The site on this target, an archease domain-containing protein from the unclassified Parcubacteria group, posed a problem of mixed chemistry. A binder had to cover nonpolar target residues while accommodating acidic and basic side chains and exposed backbone. All structures and binding outcomes described here were computed, and none was measured.

Target sequence: MPDFEILPHTADLRIKVYGNSRAELFQNALRGMFESIAPTWKAGAGVQHEIAVVSTDQNALLIDFLSEALSLSDINDEAYTDIEITEFTNTELRGTLIGKSITRFAIEIKAVTHHGIDIKKIGERWETEIVFDV

Starting nanobody (VHH): QVQLVESGGGLVQAGGSLRLSCAASGSISSYSSVGWYRQAPGKQRELVAAIIFGIYPNYADSVKGRFTISRDNAKNTVYLQMNSLKPGDTAVYYCNLAKSFLTPDPDYWGQGTQVTVSS

Backbone model:
Amino acid sequence: MPDFEILPHTADLRIKVYGNSRAELFQNALRGMFESIAPTWKAGAGVQHEIAVVSTDQNALLIDFLSEALSLSDINDEAYTDIEITEFTNTELRGTLIGKSITRFAIEIKAVTHHGIDIKKIGERWETEIVFDV
Amino acid sequence: QVQLVESGGGLVQAGGSLRLSCAASGSISSYSSVGWYRQAPGKQRELVAAIIFGIYPNYADSVKGRFTISRDNAKNTVYLQMNSLKPGDTAVYYCNLAKSFLTPDPDYWGQGTQVTVSS
Repeated sequence: MPDFEILPHTADLRIKVYGNSRAELFQNALRGMFESIAPTWKAGAGVQHEIAVVSTDQNALLIDFLSEALSLSDINDEAYTDIEITEFTNTELRGTLIGKSITRFAIEIKAVTHHGIDIKKIGERWETEIVFDV
Repeated sequence: QVQLVESGGGLVQAGGSLRLSCAASGSISSYSSVGWYRQAPGKQRELVAAIIFGIYPNYADSVKGRFTISRDNAKNTVYLQMNSLKPGDTAVYYCNLAKSFLTPDPDYWGQGTQVTVSS
């Protein structure tokens, strides 16, 4: 089972994300989003940023988490490959983003959309689609 | 193991055109990036053009509007149409396949084909 799948389309960019837990689903969603921008890494030391997100439900929480990580990426010219989560509920996520600086990216994500996000457990695994405005 | 063989390089006058081909020994459709890099003497290898996730073209600013990347999945072949060539385009051009952008999976590279643009 892959952590995520890139589902390219002419009008938008979609990913399908999987996890053995909701926390792992969020971690893999982060990885899938930053894979989707096709970054070129800058040589150097890694970077870290604290992140805290509060939302109304688990689907909104995923959107708000990814949107905040995307905002930090745009501000700092960075991409993130991991998050060390310290608090995680249906409505709150706190942790530390881990990544590196980038020199460029091939695909600009303009927004994380609510379309397609519906976090479900299927068998023993969690999954959702995520649709990016590109 | 995928082997990549470039062809179509050569000497051309400024303003001229060349078409590069890269034949792969296996399927190229599963790679996140399929494209071309170039390296001039004394310089770092740089991206020229790539097809990302099979459908998104990405070009270096210096070649936008002059170069066009395409592929033929049935022939496992990637093409670079190079128009309005300038002396600054002189370089060895390498075909590249990349599996992922985030993980350290190794890329596959061709041996390169020389393009020389004379004044």

Numbering ran sequentially along each chain, without an antibody scheme. The starting nanobody served as the first lead, and each variant made two replacements in the current lead.

## Variant 1: Y56Q+K99N

In CDR2, Y56 lay against target P8, L13 and I107 and hydrogen-bonded to the backbone of H9 and D12. K99 in CDR3 grazed target E35. The variant was predicted to bind far worse and had no reliable placement. Losing the well-connected tyrosine seemed the likelier cause.

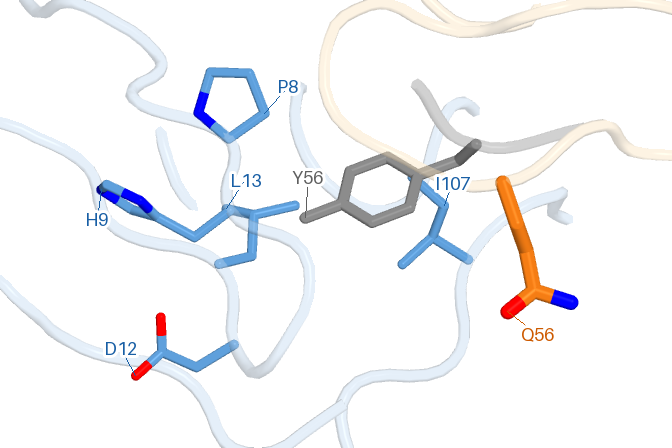
Y56Q is overlaid on the earlier pose, with the old side chain gray, the new one orange, and target P8, H9, D12, L13 and I107 blue. Each close-up shows one of several predicted models, with close polar atoms joined by dashes; some don't hold up in repeat predictions, and the text doesn't count them.

## Variant 2: S32Y+F53Q

S32 in CDR1 only brushed target E35, whereas F53 in CDR2 nestled among target I6, P8, L13, E35, S36 and I107. The modelled interaction became much weaker, leaving the pose uncertain. Flexible glutamine may have filled the ring's space poorly, or Y32 may have crowded the interface.

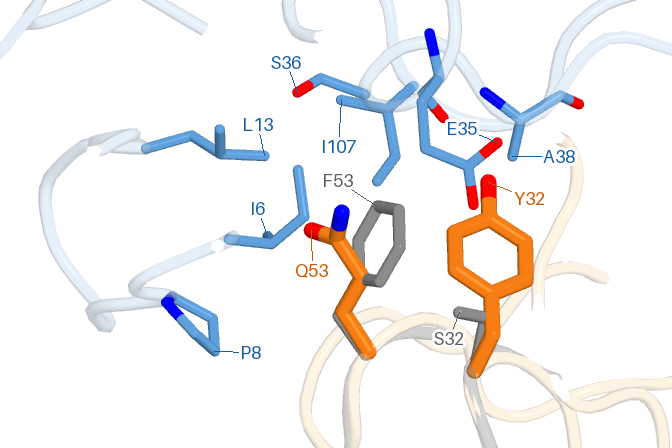
S32Y+F53Q is overlaid on the earlier pose near target I6, P8, E35 and S36.

## Variant 3: F53T+N58W

F53 was replaced again, together with N58 in CDR2, which hydrogen-bonded to target R104 and touched A106. This pair underperformed badly in silico. No dependable contacts emerged, but shrinking one side chain and greatly enlarging another plausibly spoiled the fit.

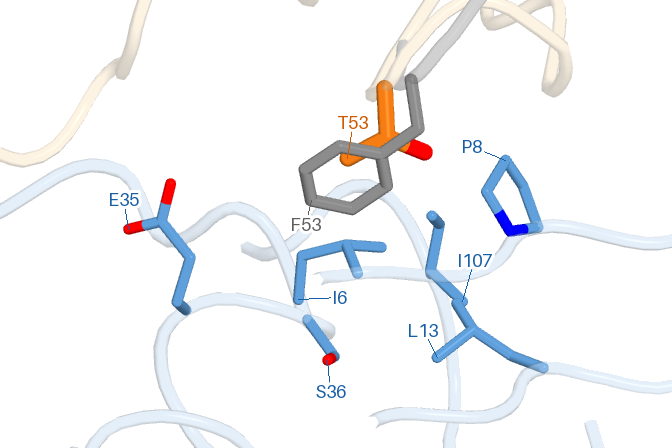
F53T is overlaid on the earlier pose among target I6, P8, E35 and S36.

## Variant 4: F53I+F101R

Besides F53, this variant replaced F101 in CDR3, which rested on target E35, A38 and P39 and made backbone hydrogen bonds to E35 and W41. The changes were predicted to destabilize the complex severely. Its geometry was unresolved, perhaps because both loops lost an aromatic surface at once.

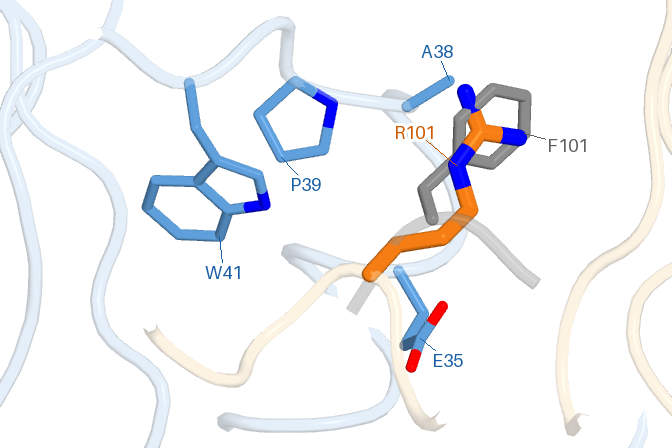
F101R is shown with target E35, A38, P39 and W41.

## Variant 5: I52V+Y56K

I52 in CDR2 shared target I107 with the binder's Y56. Predicted binding was far worse, with no trustworthy pose. Lysine probably could not reproduce tyrosine's flat packing surface, although the shorter valine may also have contributed.

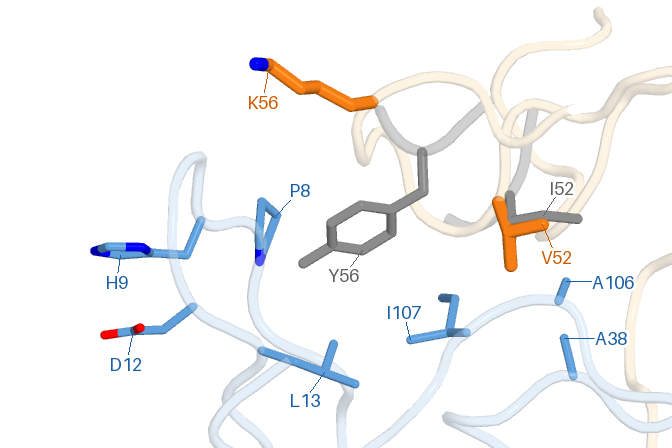
I52V+Y56K appears beside target P8, H9, D12, L13 and I107.

## Variant 6: S32T+F101Y

S32 had marginal contact with target E35, and F101 covered E35, A38 and P39. The modelled interaction weakened sharply. Yet both new residues kept the old contacts, and binder I52 gained one with target A38, so the contacts did not explain the loss.

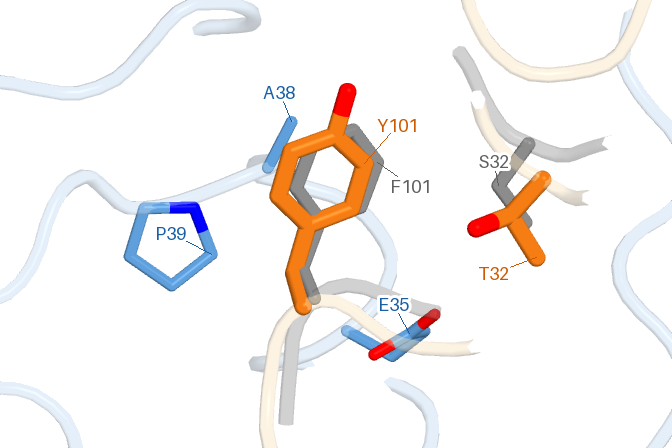
S32T+F101Y is shown near target E35, A38 and P39.

## Variant 7: I55S+S100Y

I55 in CDR2 leaned on target P8 and H9, while S100 in CDR3 hydrogen-bonded to target E35. The variant was predicted to bind much worse and could not be placed reliably. Serine may have offered too little nonpolar surface at 55, or tyrosine too much bulk at 100.

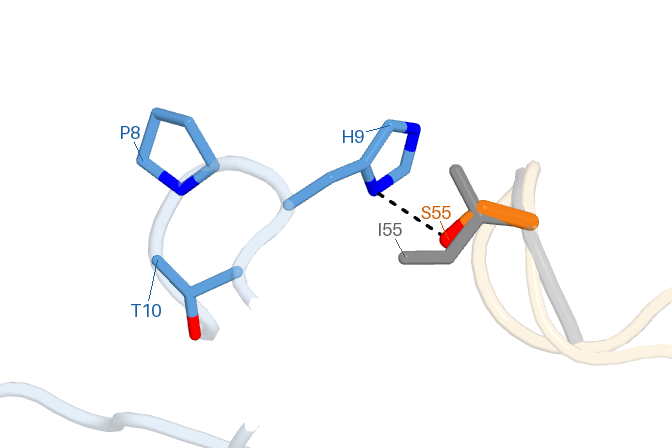
I55S is drawn with target P8, H9 and T10.

## Variant 8: I55V+N58D

I55 bordered target P8 and H9, and neutral N58 hydrogen-bonded to target R104. This variant outperformed the starting design in silico and became the current lead.

D58 formed a salt bridge with target R104 and still touched A106. V55 retained only target P8, and F53 lost target L13. Pairing a carboxylate with the positive arginine was the likeliest benefit, though neither replacement was tested alone.

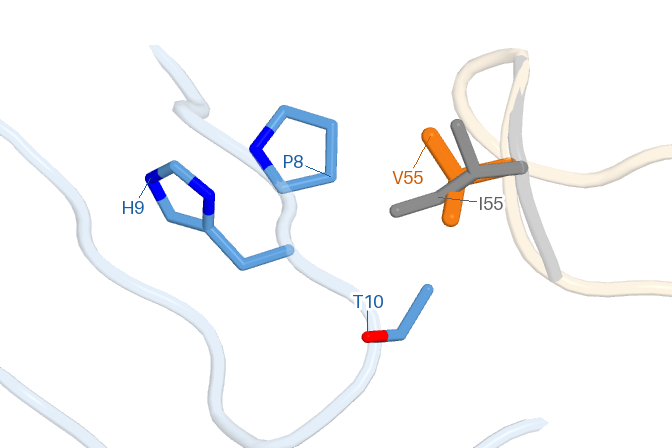
I55V is drawn with target P8, H9 and T10.

## Variant 9: F101L+L102F

These CDR3 neighbors traded side chains. F101 had covered target E35, A38 and P39, while L102 sat among target R31, F34, E35, W41 and T81. The swap was predicted to destabilize the complex greatly and gave no clear pose. Since composition was unchanged, shape at each position probably mattered beyond hydrophobicity.

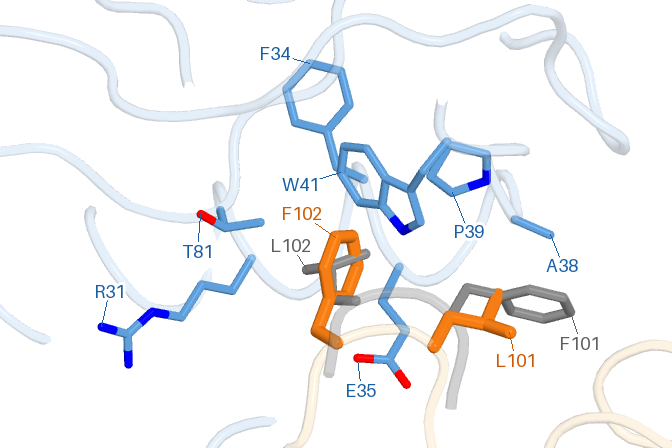
F101L+L102F appears with target R31, F34, E35, P39 and W41.

## Variant 10: I52T+F53L

Both original residues touched target I107, and F53 also reached I6, P8, E35 and S36. The variant fell far below the current lead in silico, with its orientation uncertain. Leucine may have been a poor substitute for a flat ring, while threonine made a nonpolar contact more polar.

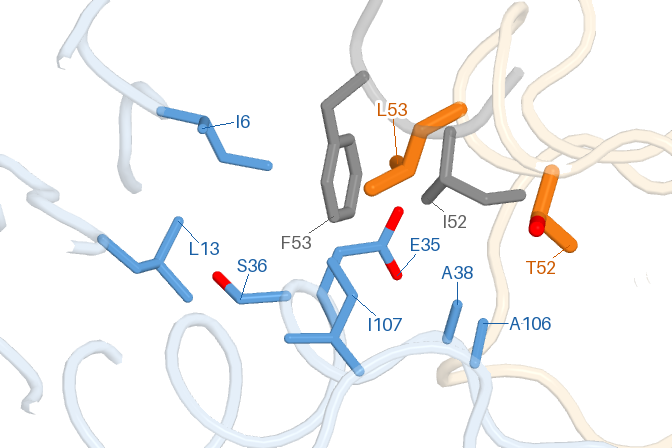
I52T+F53L is shown among target I6, E35, S36 and I107.

## Variant 11: I52F+Y56L

I52 met target I107, and Y56 held the backbone of target H9 and D12. The modelled interaction grew far weaker and lacked a credible pose. Leucine's side chain cannot hydrogen-bond, and a ring at 52 apparently offered no compensation.

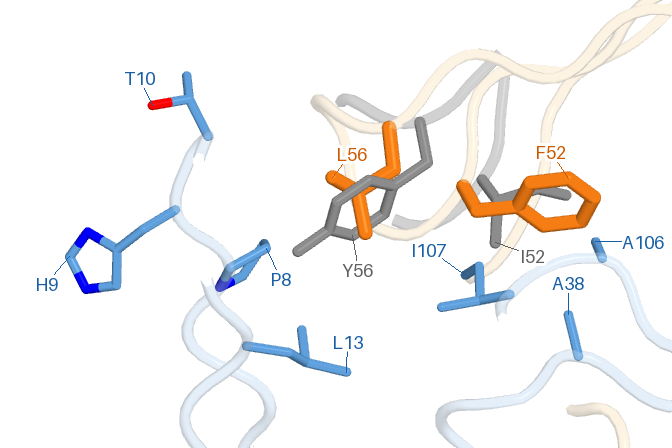
I52F+Y56L appears near target P8, H9, L13 and I107.

## Variant 12: I52A+Y56W

The same two neighbors of target I107 were replaced, this time shrinking 52 and enlarging 56. Binding was predicted to be much worse, with no settled arrangement. Tryptophan may not have matched tyrosine's hydrogen-bond geometry, or alanine may have left a gap.

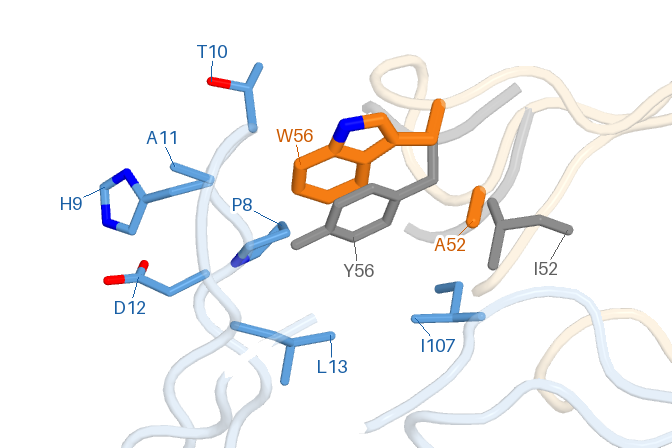
I52A+Y56W is overlaid on the earlier pose beside target P8, H9, D12 and I107.

## Variant 13: Y56L+F101L

Y56 contacted target P8, H9, L13 and I107, while F101 lay over target E35, A38 and P39. The double leucine variant underperformed heavily in silico. No reliable complex emerged, suggesting that smaller, branched side chains could not stand in for both rings.

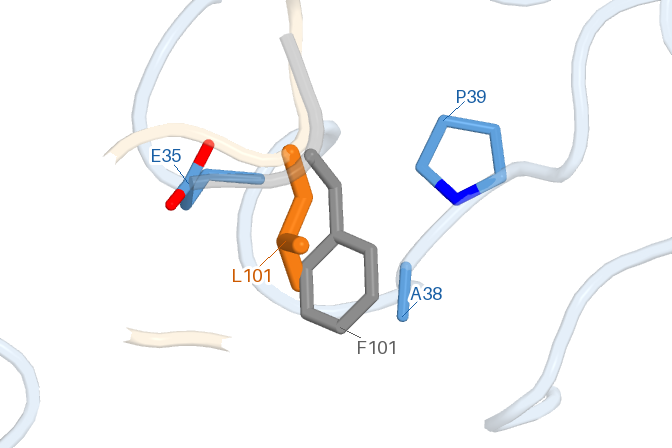
F101L is shown against target E35, A38 and P39.

## Variant 14: D58M+S100R

D58 supplied the salt bridge to target R104, and S100 a hydrogen bond to target E35. Replacing them was predicted to destabilize the complex strongly, and the pose became doubtful. Methionine removed the charge pairing, and arginine, although opposite in charge to target E35, may have been too long.

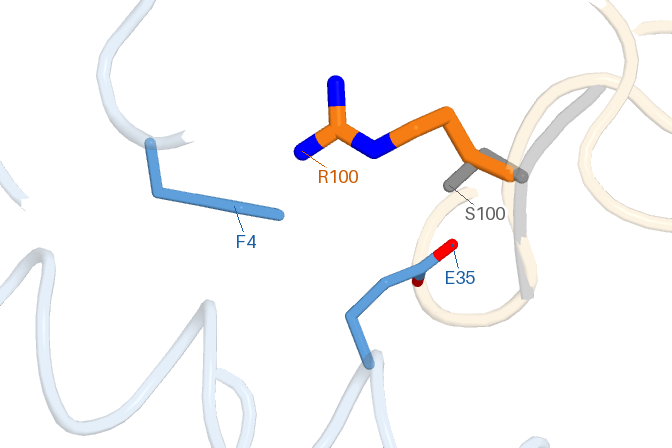
S100R is drawn with target F4 and E35.

## Variant 15: F53V+S100Y

Both original residues met target E35, F53 through packing and S100 through a hydrogen bond. Modelled binding dropped steeply, leaving no contacts to trust. Loss of the ring at 53, crowding at 100, or both could have been responsible.

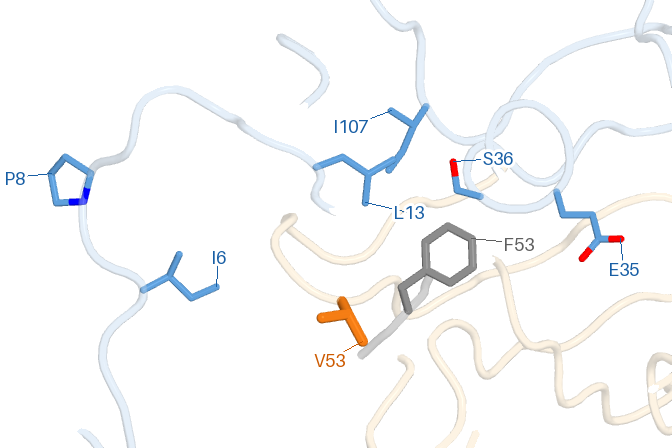
F53V appears among target I6, P8, E35, S36 and I107.

## Variant 16: F53H+P106D

F53 was surrounded by target I6, P8, E35, S36 and I107, whereas P106 in CDR3 had no persistent target contact. The variant was predicted to bind better and became the current lead.

H53 kept that packing except for target I107, and added hydrogen bonds to the backbone of E35 and S36. D106 made no steady contact, and binder P104 took over from L102 against target W41. Histidine plausibly suited the site by combining a flat ring with polar nitrogens, although D106 may have helped by altering the loop.

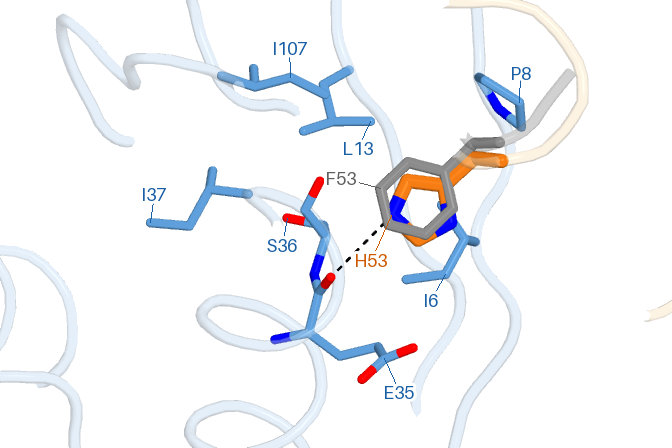
F53H is shown among target I6, P8, E35, S36 and I107.

## Variant 17: Y56T+F101R

Y56 still engaged target P8, H9, D12, L13 and I107, and F101 rested on target E35, A38 and P39. The modelled interaction got weaker.

T56 kept only target I107. R101 hydrogen-bonded to target T40 and the backbone of A38 and P39, but packed only against A38. Elsewhere, binder H53 and V55 lost target P8, L102 lost its hydrogen bond to target E35, and binder K64 approached the like-charged target R104. These costs apparently outweighed the new bonds.

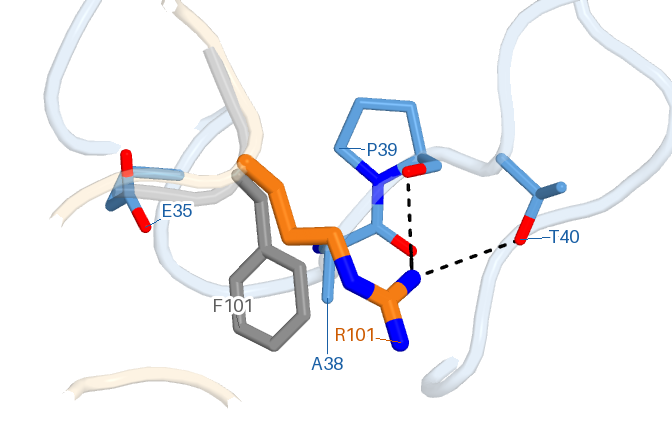
F101R appears beside target E35, A38, P39 and T40.

## Variant 18: A98L+T103N

Neither A98 nor T103, both in CDR3, touched the target consistently. The replacements were predicted to stabilize the complex and were kept. The new residues made no steady contact either, and H53 lost target P8. The contacts left the gain unexplained, though an effect on loop shape was possible.

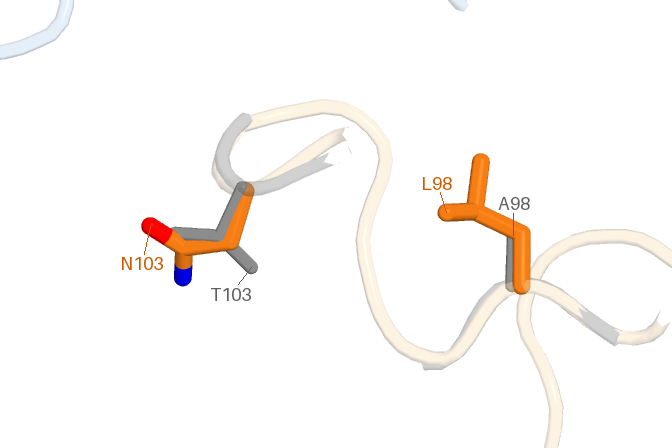
A98L+T103N is shown with no target residue close enough to draw.

## The resulting design

The best design carried F53H+I55V+N58D+A98L+T103N+P106D. It had a confidently modelled interface and was predicted to bind far better than the starting nanobody.

Final sequence: QVQLVESGGGLVQAGGSLRLSCAASGSISSYSSVGWYRQAPGKQRELVAAIIHGVYPDYADSVKGRFTISRDNAKNTVYLQMNSLKPGDTAVYYCNLLKSFLNPDDDYWGQGTQVTVSS

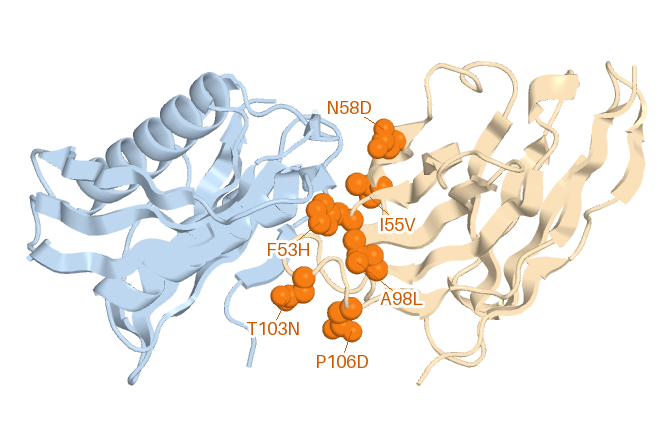
The whole complex shows the target in pale blue, the binder in pale orange, and side chains changed from the start as orange spheres.

## What the predictions favored

Because replacements always came in pairs, preferences at single positions remained inferences. In CDR2, the predictions favored a flat ring at 53, especially histidine bonding to the backbone of target E35 and S36. They also favored tyrosine at 56 for the backbone of target H9 and D12, aspartate at 58 opposite target R104, and a compact nonpolar residue at 55 against target P8.

In CDR3, they favored small, polar S100 beside target E35, which S32 of CDR1 also hydrogen-bonded in the final model. Phenylalanine at 101 covered target A38 and P39, leucine at 102 fitted against target R31, F34 and T81, and P104 met target W41.

The changes to avoid, on these predictions, were removing the ring at 53, replacing Y56, F101 or L102 even with similar residues, and adding bulk at 58 or 100. Predicted gains came with better polar matches at nearly unchanged side-chain size, and with CDR3 replacements outside the direct contacts.